The target is a BRCT domain-containing protein from Secundilactobacillus.

Target sequence: MSVDLKQCEVVFTGQLESMTRQQAMDLSQLCGAKPKSQVTKQTHFVIVGKVEKTFNEPLTTRKLNANVPVVTESEFLAWCGLVLTQRAHILDRNSTFKSYM

Starting minibinder sequence: DDDDDDADLRAFDRAERDLLDLIDDDDDDDDDDAAVRAAKRQLKRDIRLLFRELKRKAKKKGIKYLASLLAVIYRVLKFYIKLQLRDAKRAARS

Co-folded model of the target and the binder:
């Protein structure tokens, strides 16, 4: 639960149970991460879905090179929930400023 | 314009109501614990504040992007609520 993906390059792999890959990328960007389509040397985390499309291979040990830290779907969802609830407080403080606009 | 805002606002209102009901319907033997009750109150405040701001933004800056993600936001918050309540109940047992 204590992962922080803000400003981190993230790649989604496998099939998430809660959402499509595009939804996950859009949500992560909304929450402040930098989603990418493929793992590179700049990738900070790989977010792993529950099941590979081809078979139940341990995705983290095989496809990601051992050096890229792995974030589970549950950890990703928890981070998004935290960011969204904290973001509400920030938006509330700034609401009068935006009414000028 | 106003019709667009009304549809988005209704969807946000329904999502908010469903999440608040989820918190209230989390009815088990730990409900009487003060820490669990405090966690439920905090979650409800967080949900109400979030949806107030999302609705306000829908009226001002074309919150179509957030509206298009509402189903995903709802699922994330549902998971987050369940996680926070599980954590509170676990701490209460300690």
């Amino acid at each position: 639960m204590s992962v922080d993906l803000k400003q981190c390059e993230v790649v989604f792999t496998g099939q998430l149970e809660s959402m499509t890959r595009q939804q996950a990328m859009d949500l992560s960007q909304l929450c402040g991460a930098k989603p990418k389509s493929q793992v590179t040397k700049q990738t900070h985390f790989v977010i792993v879905g529950k099941v590979e499309k081809t078979f139940n291979e341990p995705l983290t040990t095989r496809k990601l090179n051992a050096n890229v830290p792995v974030v589970t779907e549950s950890e990703f969802l928890a981070w998004c929930g935290l960011v969204l609830t904290q973001r509400a407080h920030i938006l509330d403080r700034n609401s009068t400023f935006k009414s000028y606009m | 314009d106003d019709d667009d805002d009304d549809a988005d606002l209704r969807a946000f209102d329904r999502a908010e109501r469903d999440l608040l009901d989820l918190i209230d319907d989390d009815d088990d033997d730990d409900d009487d614990d003060a820490a669990v009750r405090a966690a439920k109150r905090q979650l409800k405040r967080d949900i109400r504040l979030l949806f107030r701001e999302l609705k306000r933004k829908a009226k001002k800056k074309g919150i179509k992007y957030l509206a298009s993600l509402l189903a995903v936001i709802y699922r994330v918050l549902k998971f987050y609520i369940k996680l926070q309540l599980r954590d509170a109940k676990r701490a209460a047992r300690s």

All structures and binding effects described here are computed predictions, and none has been measured in the laboratory.

## Variant 1: L69 and F79

The starting design is our template for L69->H/F79->Y, both in binder helix 3. L69 rests against target D26, while F79 lies across target S74, L77 and A78. The variant's predicted affinity sinks below the template's. H69 finds no steady contact, and Y79 loses target A78. Both substitutions add polarity where a nonpolar side chain was packed, so either could be responsible.

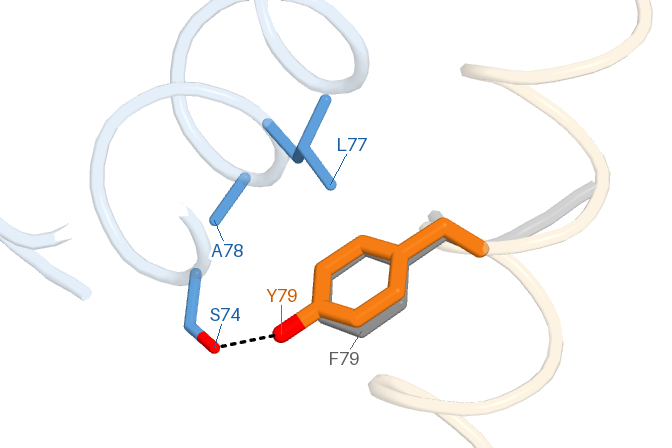
F79->Y, with the old side chain in gray, the new one in orange, and target S74, L77 and A78 in blue. In every panel, a dashed line is a polar contact in that particular model; the description keeps to bonds found in a majority of the models.

## Variant 2: Y65 and L69

Y65->E/L69->N changes two helix 3 residues at target D26, which Y65 grazes and L69 leans on. In terms of predicted binding, the pair makes the binder inferior to the template. The pose shifts, E65 has no steady partner, and N69 only brushes D26. Lost packing may matter, as may placing a carboxylate near an aspartate.

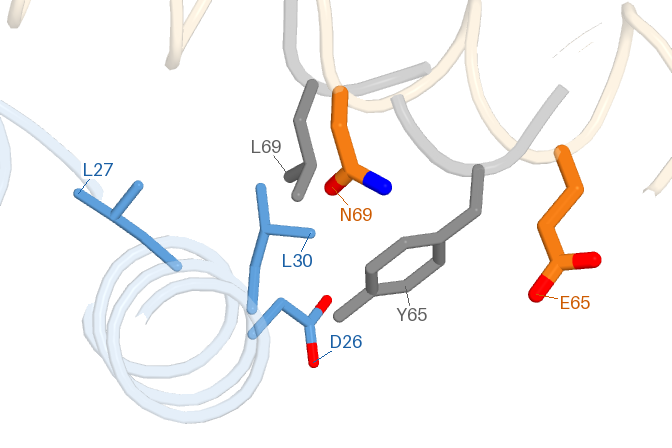
L69->N and Y65->E with target D26, L27 and L30.

## Variant 3: E53 and F79

E53->Y/F79->H replaces a helix 2 glutamate that just reaches target A88 and L91, along with the phenyl ring over target S74, L77 and A78. Modelled binding after the change is weaker. Y53 settles against target R87, A88 and L91, and binder L49 gains target H89, but H79 holds no steady contact. Binder D46, L77 and Y80 also lose target T85, L84 and L82, respectively. These losses seem to outweigh the new packing.

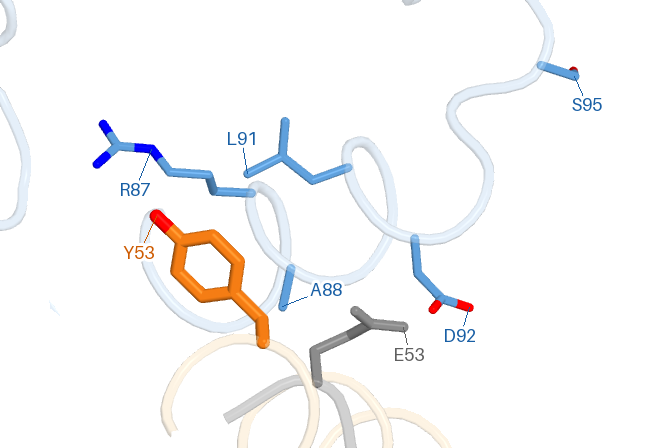
E53->Y with target R87, A88, L91 and D92.

## Variant 4: I73 and R75

I73->A/R75->H alters the middle of helix 3. I73 lightly touches target L30 and L84, and R75 hydrogen-bonds to the backbone of target S18. The prediction is a far looser binder than the template. The complex cannot be placed with confidence, leaving no contacts to interpret. Histidine's shorter reach or the loss of isoleucine's bulk might contribute.

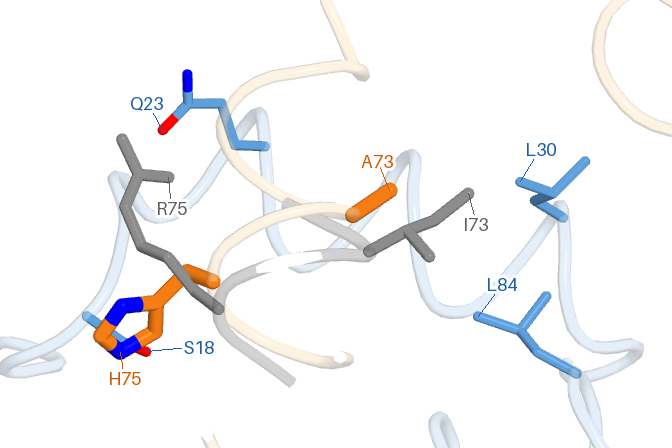
I73->A and R75->H with target S18, Q23, L30 and L84.

## Variant 5: K61 and V72

In K61->R/V72->A, the helix 2 lysine has no steady target contact, whereas the helix 3 valine sits against target M19, Q23 and L27. Predicted affinity rises above the template's, and this variant becomes the new template.

A72 keeps target M19 and Q23, and R61 remains unengaged. Binder R75 now also packs against target S18, while binder L77 loses its packing with target L84. A smaller residue at 72 may let the helix seat more comfortably, although the two substitutions are not tested apart.

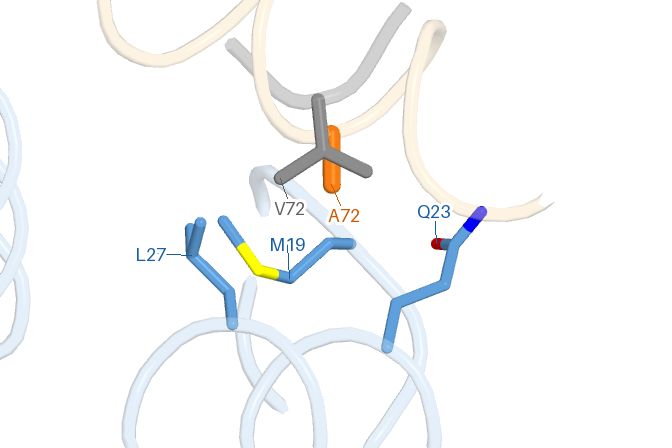
V72->A with target M19, Q23 and L27.

## Variant 6: E53 and L77

E53->D/L77->F shortens the glutamate, now resting on target F97, and enlarges binder L77, which skims target L84 and T85. For binding the target, the result is expected to be inferior to the template. D53 meets target A88 and L91, F77 meets target G81 and L84, and binder R45 forms a salt bridge with target D92. However, binder Y80 loses target L82 and T85, perhaps because the new ring crowds it.

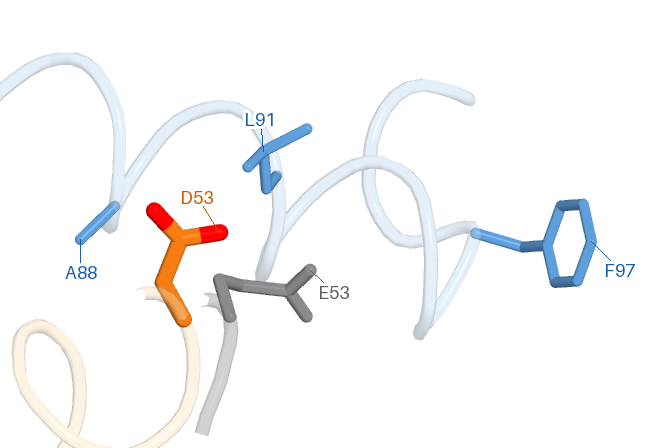
E53->D with target A88, L91 and F97.

## Variant 7: Y65 and F79

Y65->Q/F79->L removes two aromatic rings, one glancing off target D26 and the other covering target S74, L77 and A78. Computed binding afterwards is much weaker. Q65 has no steady contact, L79 retains only target L77, and binder A72 loses target Q23. Leucine is hydrophobic too, so its reduced coverage suggests that the breadth of a flat ring matters here.

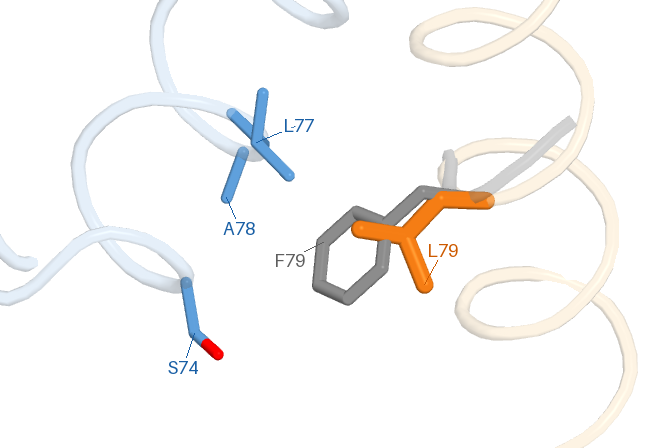
F79->L with target S74, L77 and A78.

## Variant 8: L49 and F79

L49->Y/F79->N exchanges a helix 2 leucine lying against target D92 and the ring spanning target S74, L77 and A78. The binder comes out likely looser than the template in the prediction. Y49 makes no lasting contact, N79 scarcely reaches target L77, and binder A72 loses target Q23. Both helices give up packing, which plausibly accounts for the decline.

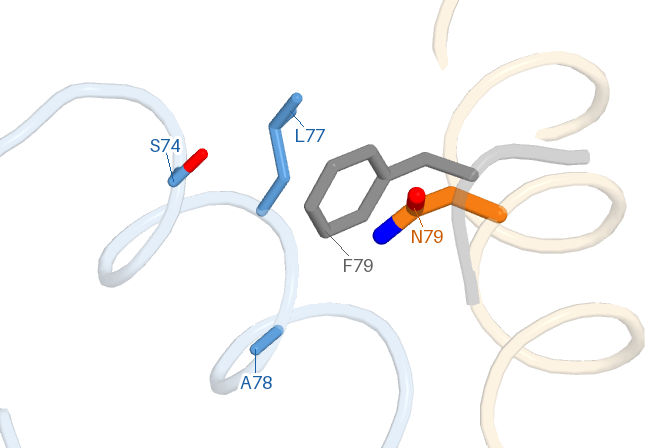
F79->N with target S74, L77 and A78.

## Variant 9: E53 and F79

E53->D/F79->N puts shorter side chains where E53 touches target F97 and F79 covers target S74, L77 and A78. The variant's computed affinity falls below the template's. D53 rests on target L91, N79 again just grazes target L77, and binder A72 and Y80 lose target Q23 and L82, respectively. Asparagine looks too small and polar to stand in for the ring, though D53 may share the blame.

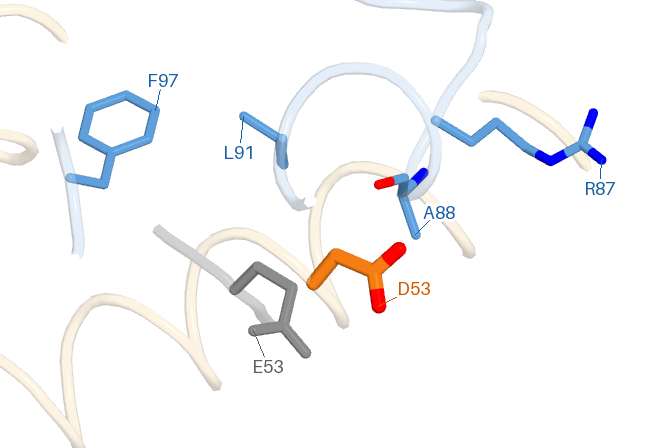
E53->D with target R87, A88, L91 and F97.

## Variant 10: R75 and F79

R75->Q/F79->S changes adjacent turns of helix 3. R75 packs against target S18 and bonds to its backbone, and F79 occupies the target patch of S74, L77 and A78. In modelled binding, the pair leaves the binder far inferior to the template. Q75 still touches S18 but lacks the hydrogen bond, and S79 hardly reaches target L77. Two neighboring anchors appear to weaken together.

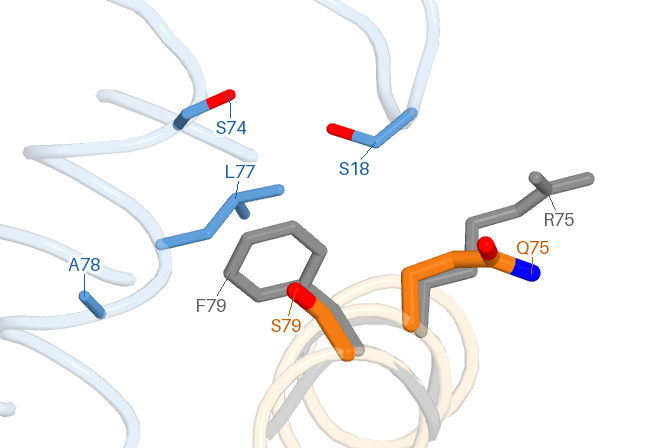
F79->S and R75->Q with target S18, S74, L77 and A78.

## Variant 11: L66 and Y80

L66->E/Y80->E brings two negative charges into helix 3. L66 has no steady contact in this template, while Y80 lies along target G81, L82 and T85. Binding is predicted to be much weaker. E66 stays unengaged, E80 keeps only G81, and binder F79 loses target S74. Binder I73 and L77 gain target L30 and L84, respectively, without making up the difference. Glutamate is probably a poor cover for the uncharged surface under the tyrosine.

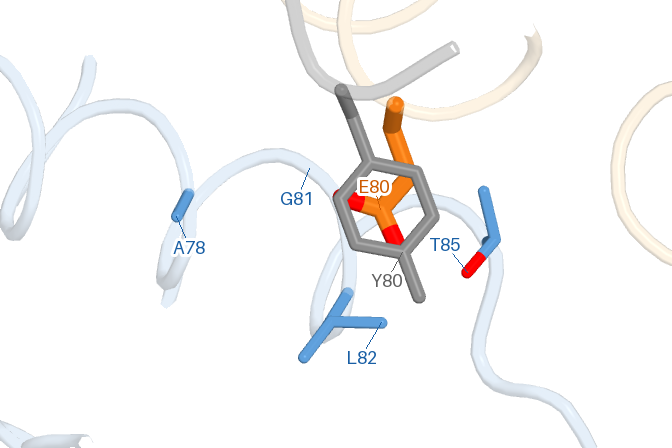
Y80->E with target A78, G81, L82 and T85.

## Variant 12: Y65 and F79

Y65->W/F79->Y keeps both positions aromatic, with Y65 starting at the edge of target D26 and F79 on target S74, L77 and A78. The expected outcome is a looser binder than the template. W65 still only skims D26, and Y79 loses target S74, although binder L49 gains target H89. Tyrosine at 79 has now twice covered just part of the patch, suggesting that its hydroxyl displaces the ring.

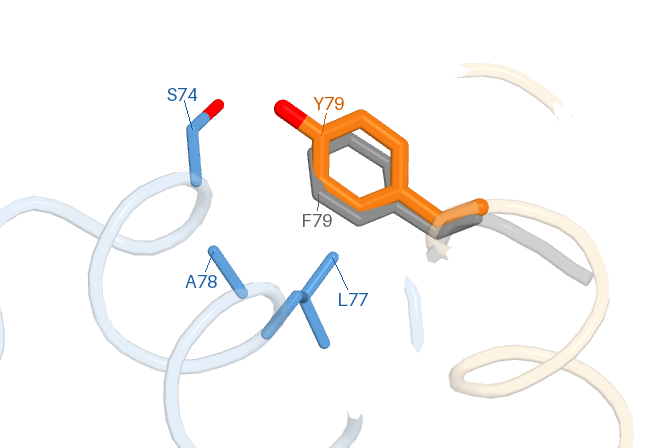
F79->Y with target S74, L77 and A78.

## Variant 13: L50 and E53

L50->T/E53->Y reworks helix 2, where L50 touches target L84 and F97, and E53 also touches F97. Modelled affinity climbs above the template's, so both substitutions are carried forward.

T50 keeps target L84, while Y53 hydrogen-bonds to target R87 and lies against R87, A88 and L91. Binder L49 gains target H89 and binder Y65 settles onto target D26, though binder Y80 loses target L82. Tyrosine seems suited to this site, offering a ring for the aliphatic surfaces and a polar tip. It packed similarly in variant 3, but without the hydrogen bond and with position 79 disengaged. T50's share of the gain remains unresolved.

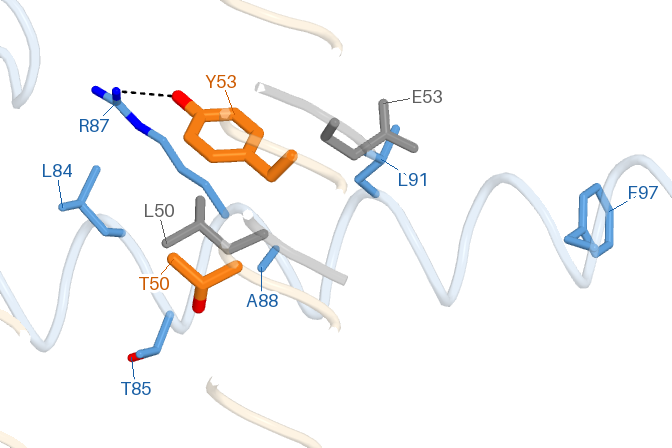
E53->Y and L50->T with target L84, R87, A88, L91 and F97.

## Variant 14: L49 and D87

L49->A/D87->E trims a leucine that now spans target A88, H89 and D92, and lengthens binder D87, a helix 3 residue with no steady contact. As a partner for the target, this binder is predicted to be inferior to the template. A49 reaches only A88, E87 remains unengaged, and binder Y65 loses its packing with target D26. A methyl group is probably too short to cover the leucine's site.

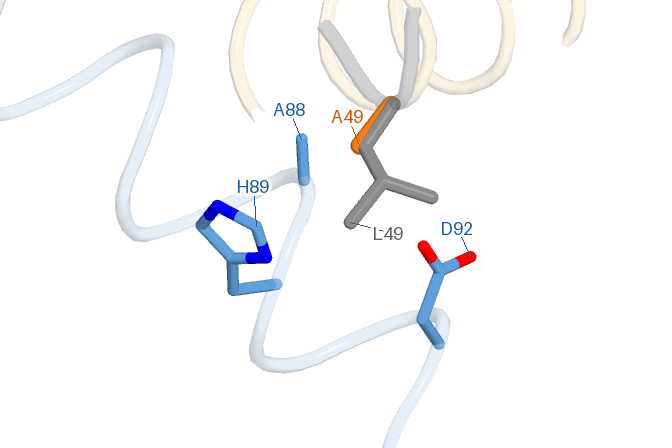
L49->A with target A88, H89 and D92.

## Variant 15: R56 and F79

R56->V/F79->H replaces a helix 2 arginine resting on target L91 and the phenyl ring on target S74, L77 and A78. Computed binding is about the same, and the template stays. V56 keeps L91, while binder Y65 slips from target D26. H79 retains all three of the ring's partners and hydrogen-bonds to both backbone and side chain of target S74. Unlike in variant 3, histidine is seated, and its bonds may offset its greater polarity.

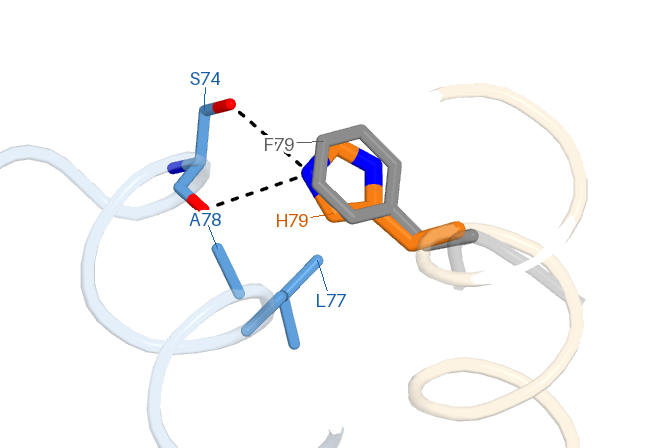
F79->H with target S74, L77 and A78.

## Variant 16: S68 and F79

S68->N/F79->H pairs the same ring swap over target S74, L77 and A78 with a change to a helix 3 serine that brushes target Q23. The prediction puts the binder on par with the template, which is retained. N68 remains peripheral, and binder Y65 again loses target D26. H79 repeats both hydrogen bonds and packs against target S74 and L77, though not A78, supporting histidine as a workable alternative in this template.

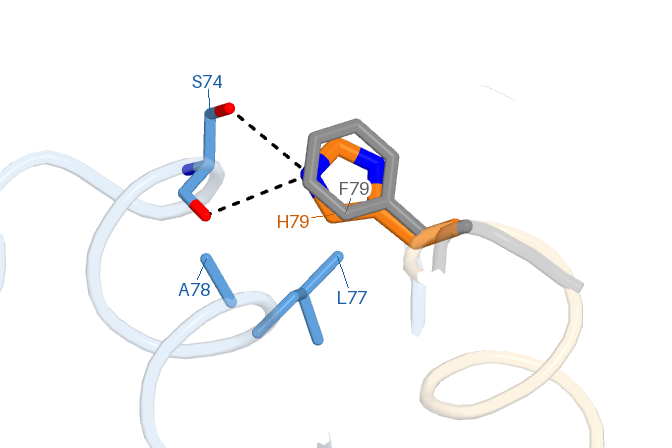
F79->H with target S74, L77 and A78.

## Variant 17: L49 and K60

L49->A/K60->E shortens the leucine on target A88, H89 and D92 and reverses a helix 2 charge that has no steady partner. The variant's expected affinity drops below the template's. A49 only grazes A88 and D92, E60 is unengaged, and binder Y65 loses target D26. That last loss was tolerated in variants 15 and 16, so the missing leucine is the likelier cause here and in variant 14.

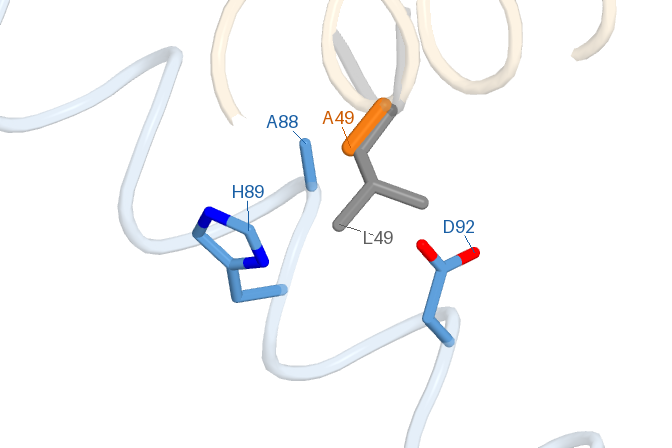
L49->A with target A88, H89 and D92.

## Variant 18: R45 and L66

R45->L/L66->F replaces a helix 2 arginine salt-bridged to target D92 and a helix 3 leucine just touching target L30. In terms of predicted binding, the pair leaves the binder level with the template, which stays. L45 has no steady contact and binder T50 loses target L84, but F66 packs against L30. The new packing may offset the losses, or the salt bridge may contribute little.

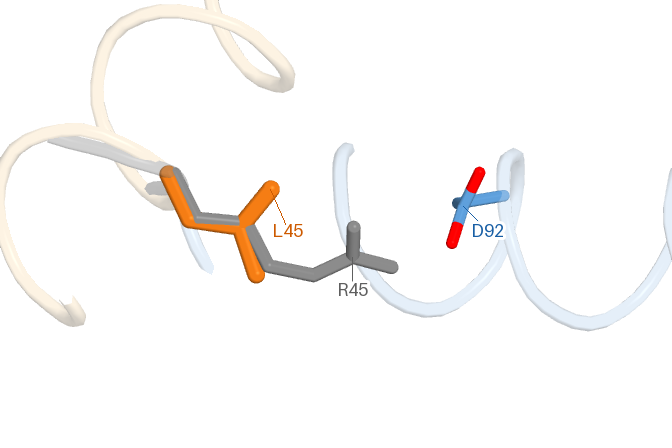
R45->L with target D92.

## The final design

The best design is variant 13, carrying L50->T/E53->Y/K61->R/V72->A. It is predicted to bind far better than the starting design, with a confidently modelled interface.

Final sequence: DDDDDDADLRAFDRAERDLLDLIDDDDDDDDDDAAVRAAKRQLKRDIRLTFRYLKRKAKKRGIKYLASLLAAIYRVLKFYIKLQLRDAKRAARS

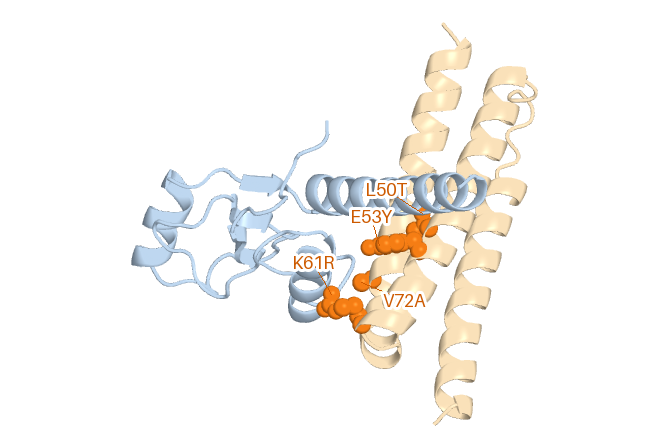
The final complex, with the target pale blue, the binder pale orange, and side chains that differ from the start as orange spheres.

## What the target wants

On binder helix 3, the predictions favor a flat ring at 79 over target S74, L77 and A78: phenylalanine, or histidine where it can bond to S74. They also favor binder Y80 along target G81 and T85, arginine at 75 beside target S18, and leucine at 69 against target D26. A small alanine at 72, introduced together with R61, appears to suit target M19 and Q23.

On binder helix 2, they favor leucine at 49 across target A88, H89 and D92, and tyrosine at 53, introduced together with T50, against target R87, A88 and L91. Binder R45 and R52 form salt bridges with target D92, although R45 appears dispensable when F66 is present.

The predictions argue against leucine, tyrosine or small polar residues at 79, glutamate at 80, shorter side chains at 75, polar ones at 69, aspartate at 53, and alanine or tyrosine at 49. Because every substitution comes paired with another, the preferences that recur, especially at 79 and 49, are the best supported.